# Minibinder mutations against an HNH endonuclease motif protein

The target was an HNH endonuclease signature motif containing protein from Paenibacillaceae.

Target sequence: MVKRDRNKYYDENRRNKKAAAFYHSKEWISIRLTAMIRDNYLCQNCLDVKRFVNADVVDHTLPISLRWDLRLTLNNLRSLCHACHNAKTAEDKRRYE

Starting binder: SDEEEIAKLKEQLKELIKEFNELFEEPEIDEEVQKKIAEIRKKAKKVKEKVESVEPDDEMRELKEMIRKVLELMLVLLEAKQ

Predicted complex (target, then binder):
Amino acid sequence: MVKRDRNKYYDENRRNKKAAAFYHSKEWISIRLTAMIRDNYLCQNCLDVKRFVNADVVDHTLPISLRWDLRLTLNNLRSLCHACHNAKTAEDKRRYE
Amino acid sequence: SDEEEIAKLKEQLKELIKEFNELFEEPEIDEEVQKKIAEIRKKAKKVKEKVESVEPDDEMRELKEMIRKVLELMLVLLEAKQ
Repeated sequence: MVKRDRNKYYDENRRNKKAAAFYHSKEWISIRLTAMIRDNYLCQNCLDVKRFVNADVVDHTLPISLRWDLRLTLNNLRSLCHACHNAKTAEDKRRYE
Repeated sequence: SDEEEIAKLKEQLKELIKEFNELFEEPEIDEEVQKKIAEIRKKAKKVKEKVESVEPDDEMRELKEMIRKVLELMLVLLEAKQ
């Protein structure tokens, strides 16, 4: 009941802090730049449909919540604009939840 | 300076990107679109030649390379669309 809800809250908060620490890490900042340079700072999904749109984020193809071990794997990183990232986030919810 | 020239070339690339993206929104490839493809291709080649002639310092060298690579991608896509 209430205990179960409180434990779920603390577990989610701990996972959120772990992800936040990762995204501030020097390792992330460095490999994000590497991925952006590889991708010419362009949204790769937009490029697939022959549009040149600046990338806003570097997305994990397999989310770090599923594959923490791939958080720094260059082949699991893809530069996306906000619109494509939002669409991918919605797709991830359907696919993995 | 070389830095000022790179900034000018970046602005020219932005205009070419706008023209390219507008072109690809056209569903049909008629004579007007083919003429526009040829015009953008000519402009992109000219900007690419200018980018190759500029020798900026280390910080602007990465920007030069990005401009060059985006122009190369654009030229490949324009060739395929005709």

All structures and outcomes below were computed, and none was tested by experiment.

## 1. I17->V + E25->S

Predicted affinity fell with I17->V + E25->S, both in the binder's first helix, so the starting design remained the running best. V17 still touched target F52, as isoleucine had, but with one carbon fewer. S25 gave up the glutamate's salt bridge to target R51 and found no steady partner. Either mutation could have been responsible.

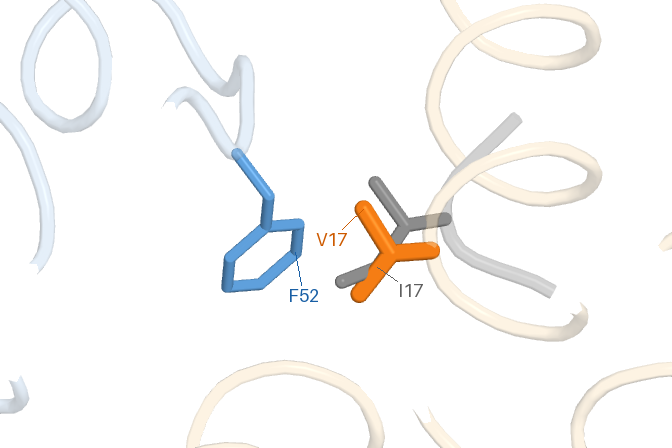
I17->V beside target F52, with the old side chain in gray, the new one in orange and the target in blue. Each close-up shows one of several predicted models, with close polar atoms joined by dashes; the discussion ignores those that don't recur across predictions.

## 2. L77->F

L77->F, in the binder's third helix, raised predicted affinity and became the running best. Leucine had rested against target K50 and F52. Phenylalanine kept both and also reached target L47, while binder M66 picked up a contact with target N40. The larger ring probably covered more of this mostly nonpolar patch.

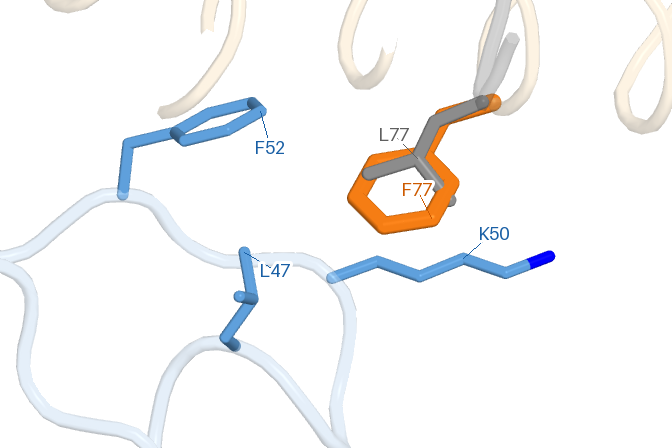
L77->F with target L47, K50 and F52.

## 3. F24->I

With F24->I in the first helix, predicted affinity dropped, and the mutation was discarded. The ring had lain against target K50, whereas isoleucine met target R51 instead. A flat aromatic face may suit the long lysine side chain better than a shorter, branched group does.

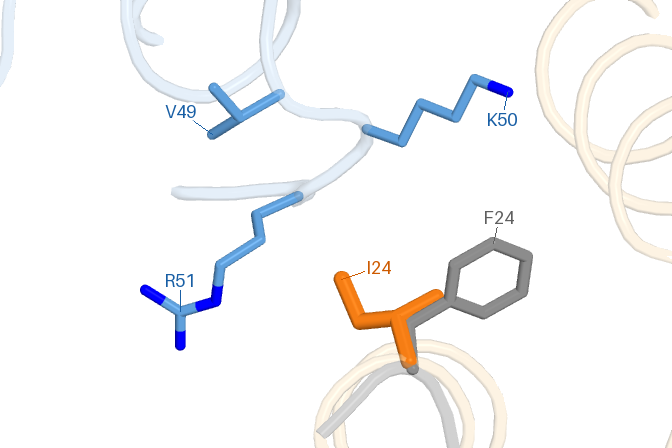
F24->I with target V49, K50 and R51.

## 4. K69->N

Predicted affinity rose with K69->N in the third helix, and this variant took over as the running best. Lysine had simply leaned on N40, in a target loop. Asparagine preserved that contact and added a hydrogen bond to the same residue. Its short amide can both donate and accept hydrogen bonds, which plausibly made it a better partner for another asparagine.

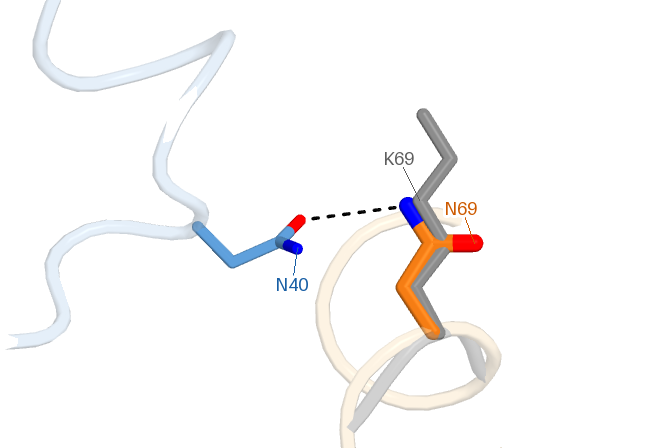
K69->N next to target N40.

## 5. L73->M

L73->M left predicted affinity about level and was not kept. In the running best, this third-helix leucine touched target L47 and F52, and methionine touched the same pair. The two side chains are similar in bulk and both nonpolar, so they appeared to serve equally well.

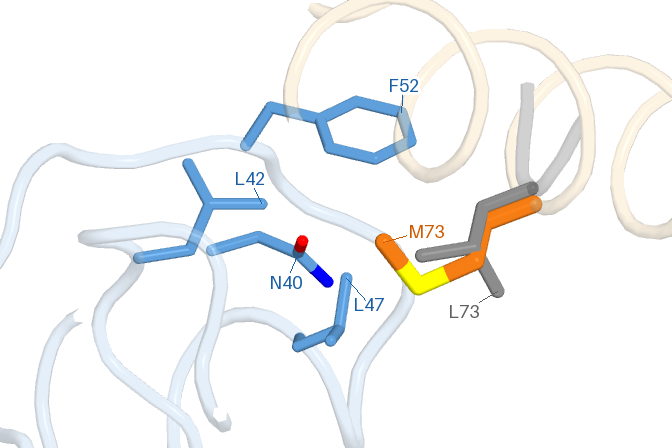
L73->M among target N40, L42, L47 and F52.

## 6. F24->Y

F24->Y made no real difference to predicted affinity, and F24 stayed. Tyrosine sat against target K50 just as phenylalanine had, and its hydroxyl brought no new interaction. Together with the isoleucine result, this suggested that the aromatic ring was the useful feature here.

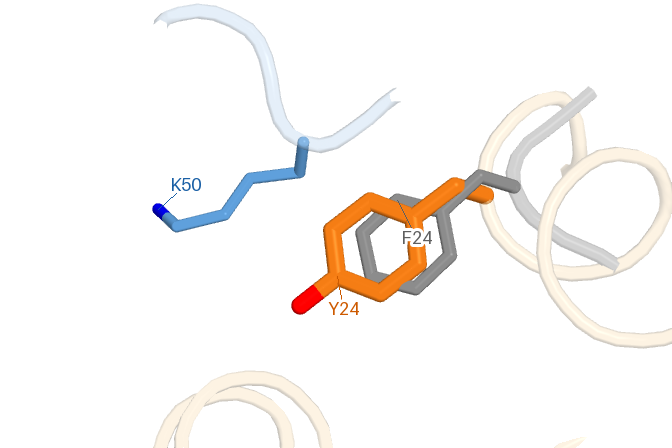
F24->Y beside target K50.

## 7. E25->Q + A80->V

After E25->Q + A80->V, predicted affinity was essentially unchanged, and neither mutation was retained. Neutral glutamine lost the salt bridge to target R51 and made no lasting contact. Near the end of the third helix, valine only grazed target K50, like the alanine before it. Unless the two effects cancelled, the salt bridge contributed little.

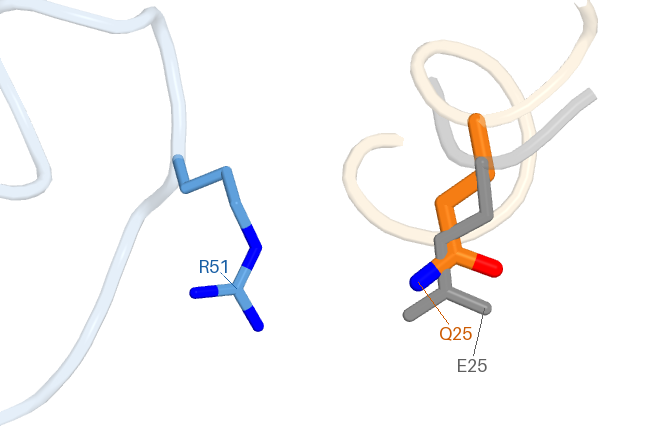
E25->Q near target R51.

## 8. N21->K + E62->A

N21->K + E62->A sent predicted affinity sharply down, and the pair was rejected. In the first helix, N21 had formed a hydrogen bond to the backbone of target F52. In the third, E62 had only brushed target I37. The variant could not be placed reliably on the target, so its new contacts were unknown. Losing the backbone bond seemed the likelier cause, though it was not tested alone.

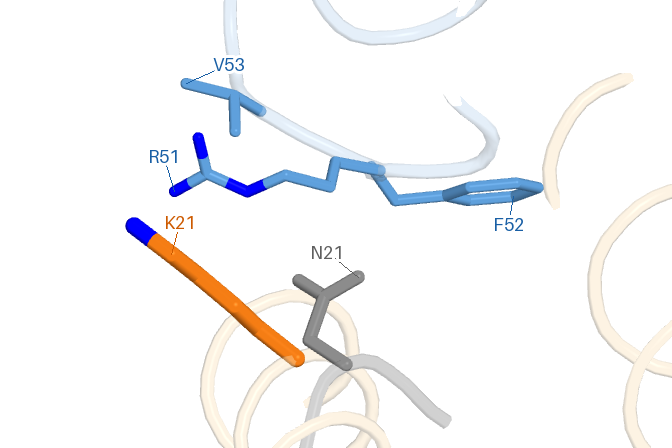
N21->K with target R51, F52 and V53.

## 9. N21->K + E62->K

Predicted affinity also fell steeply with N21->K + E62->K, leaving the running best as it was. K21 lost the backbone hydrogen bond, touched target V53 and brought its positive charge close to target R51. K62 remained marginal at target I37. New contacts from binder K10 and M66 to target Y41, and from binder I17 to target N54, did not compensate.

Both this variant and the previous one carried K21, which pointed to the lost bond and charge repulsion as causes. Both also removed E62, however, so a role for that glutamate could not be excluded.

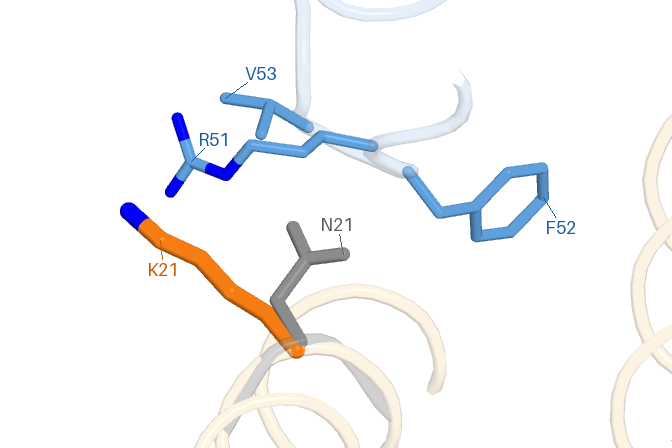
N21->K with target R51, F52 and V53, the old binder superimposed on the new pose.

## 10. F24->Y + E25->Y

The double mutation F24->Y + E25->Y held predicted affinity roughly steady and was not adopted. Y24 again preserved the contact with target K50. Y25 exchanged the salt bridge for simple packing against target R51. Since F24->Y had been neutral alone, position 25 seemed to accept a ring about as readily as a negative charge.

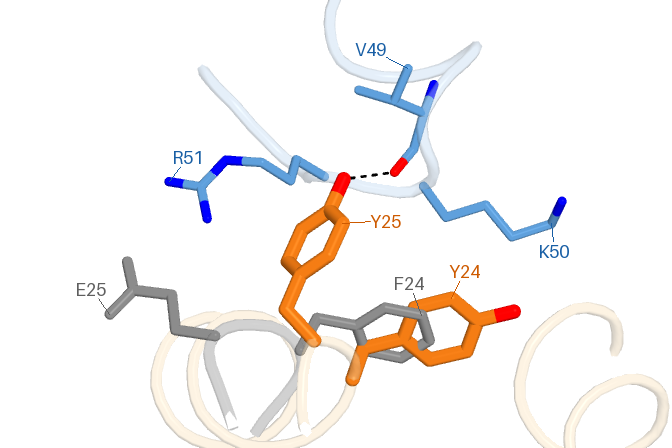
F24->Y + E25->Y with target V49, K50 and R51.

## 11. F20->T

Predicted affinity hardly moved with F20->T in the first helix, so F20 was retained. The much smaller threonine still reached target F52. Elsewhere, binder N21 settled against F52 and binder V70 against target L42, while binder M74 lost touch with F52. These small rearrangements may have made up for the missing ring.

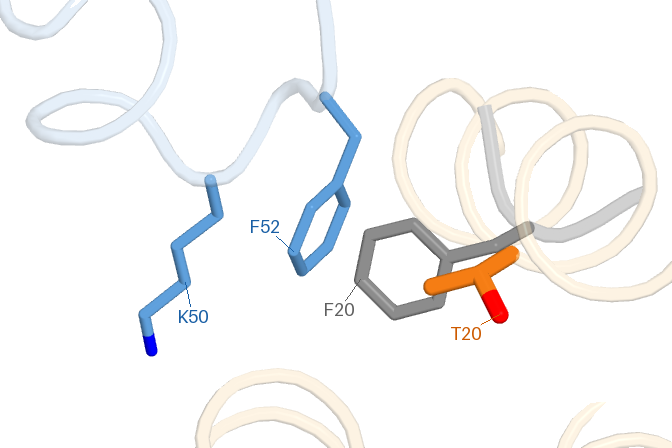
F20->T with target K50 and F52.

## 12. E25->M

E25->M neither raised nor lowered predicted affinity appreciably, and it was set aside. The salt bridge to target R51 gave way to a glancing contact. This single mutation was the clearest evidence that the charge pair was dispensable, perhaps because water competes well for such pairs. In hindsight, the fall in variant 1 may have come from V17 or from something particular to serine.

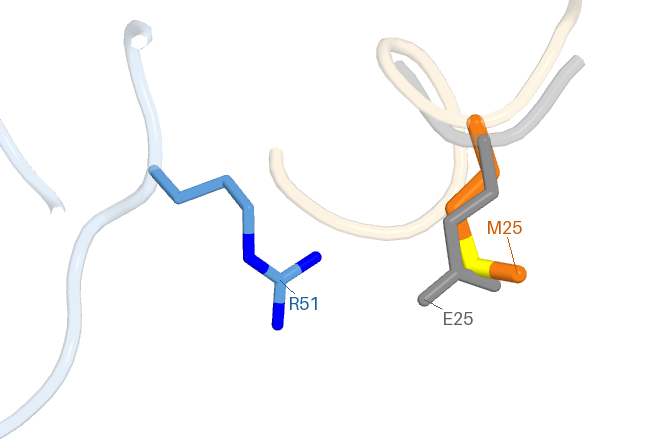
E25->M beside target R51.

## 13. N69->I + F77->Y

A large fall in predicted affinity followed N69->I + F77->Y, and the running best kept N69 and F77. The binder shifted on the target, and neither new residue held a steady contact. Isoleucine could not reproduce the hydrogen bond to target N40. Tyrosine lost the contacts with target L47, K50 and F52, possibly because its hydroxyl fitted poorly in that patch. The damage could not be divided between the two mutations.

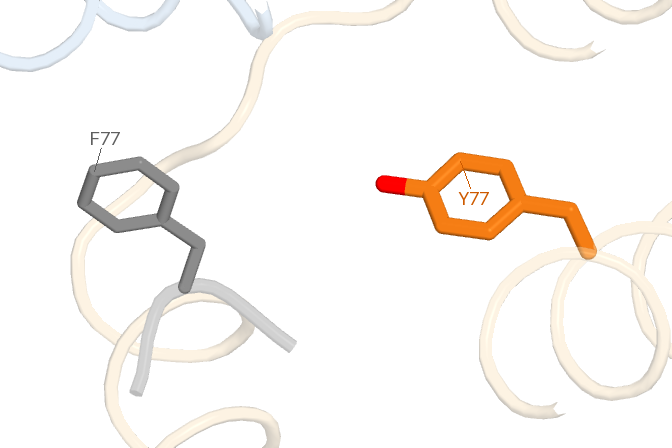
F77->Y with the old binder superimposed on the new pose and no target residue near enough to draw.

## 14. I17->L

I17->L gave much the same predicted affinity and was not carried forward. Leucine maintained the contact with target F52, and binder N21 gained some packing against that residue too. A nonpolar side chain of equal size apparently sufficed, wherever it branched.

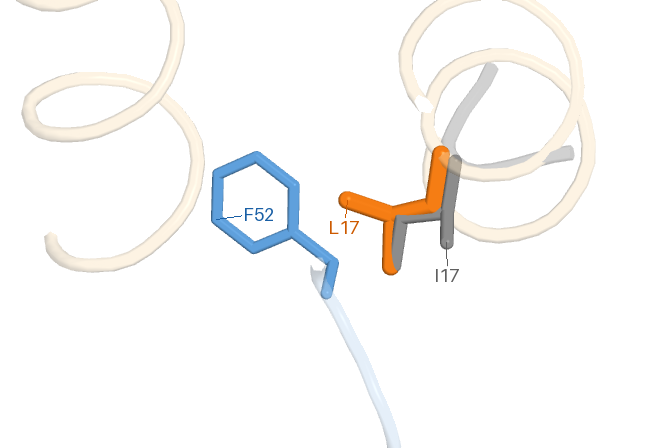
I17->L against target F52.

## 15. E25->D + M74->K

With E25->D + M74->K, predicted affinity plunged, and both mutations were dropped. E25 had paired with target R51, and M74, in the third helix, had touched target F52. No trustworthy binding arrangement emerged for the variant. Position 25 had tolerated several replacements, so suspicion fell on lysine, which would put a charge among the nonpolar residues around F52. Aspartate, shorter than glutamate and less suited to a helix, may also have contributed.

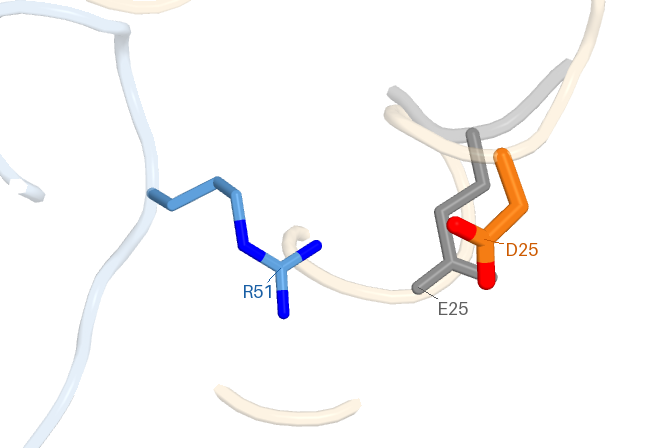
E25->D near target R51, with the variant superimposed on the earlier design's pose.

## 16. M66->R + V70->I

M66->R + V70->I, both in the third helix, lifted predicted affinity and gave a new running best. Methionine had touched target N40, and the longer arginine reached both N40 and Y41. Valine had touched target F52, and isoleucine, one carbon larger, added target L42. Broader coverage of this loop probably explained the gain, but neither mutation was tried alone.

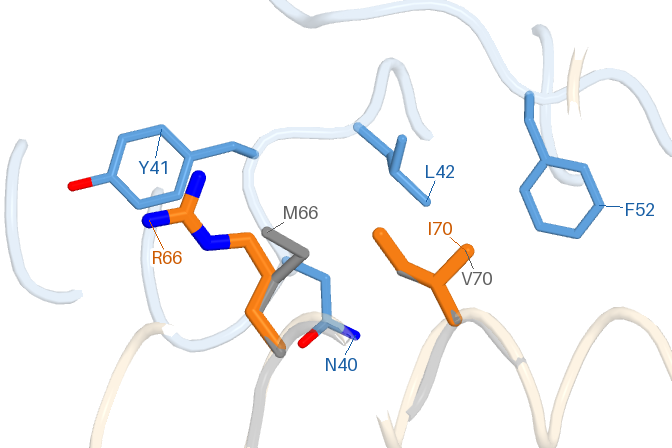
M66->R + V70->I with target N40, Y41, L42 and F52.

## The final design

The best design overall was variant 16, which carried L77->F, K69->N and M66->R + V70->I, all in the third helix. Its predicted affinity was far above that of the starting design, and its interface was modelled with confidence.

Final binder: SDEEEIAKLKEQLKELIKEFNELFEEPEIDEEVQKKIAEIRKKAKKVKEKVESVEPDDEMRELKERIRNILELMLVFLEAKQ

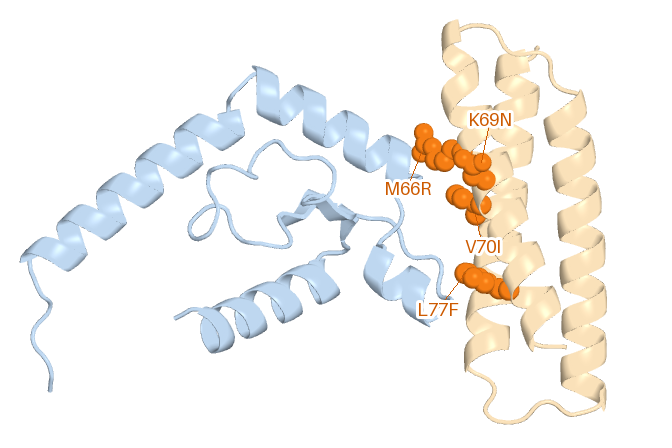
The final complex, with the target in pale blue, the binder in pale orange and the side chains that differ from the start as orange spheres.

## What the predictions favored

The interface centered on target F52, surrounded by binder I17, F20, I70, L73, M74 and F77. The predictions favored a largely nonpolar setting for it, extended toward target L47 by phenylalanine at 77 and toward target L42 by isoleucine at 70. Leucine at 17, methionine at 73 and even threonine at 20 were each tolerated.

Around that center, the predictions favored an aromatic residue at binder position 24 against target K50, and asparagine at 69 for a hydrogen bond to target N40. N21, bonded to the backbone of target F52, also appeared worth keeping. Arginine at 66 reached target N40 and Y41, although its benefit was seen only together with I70. Position 25 was permissive and did not need its salt bridge to target R51.

The clearest single mutation to avoid was F24->I. The largest predicted losses came from paired mutations, so the remaining cautions were less certain: avoid lysine at 21 near target R51, a charge at 74 beside target F52, and the combination of isoleucine at 69 with tyrosine at 77.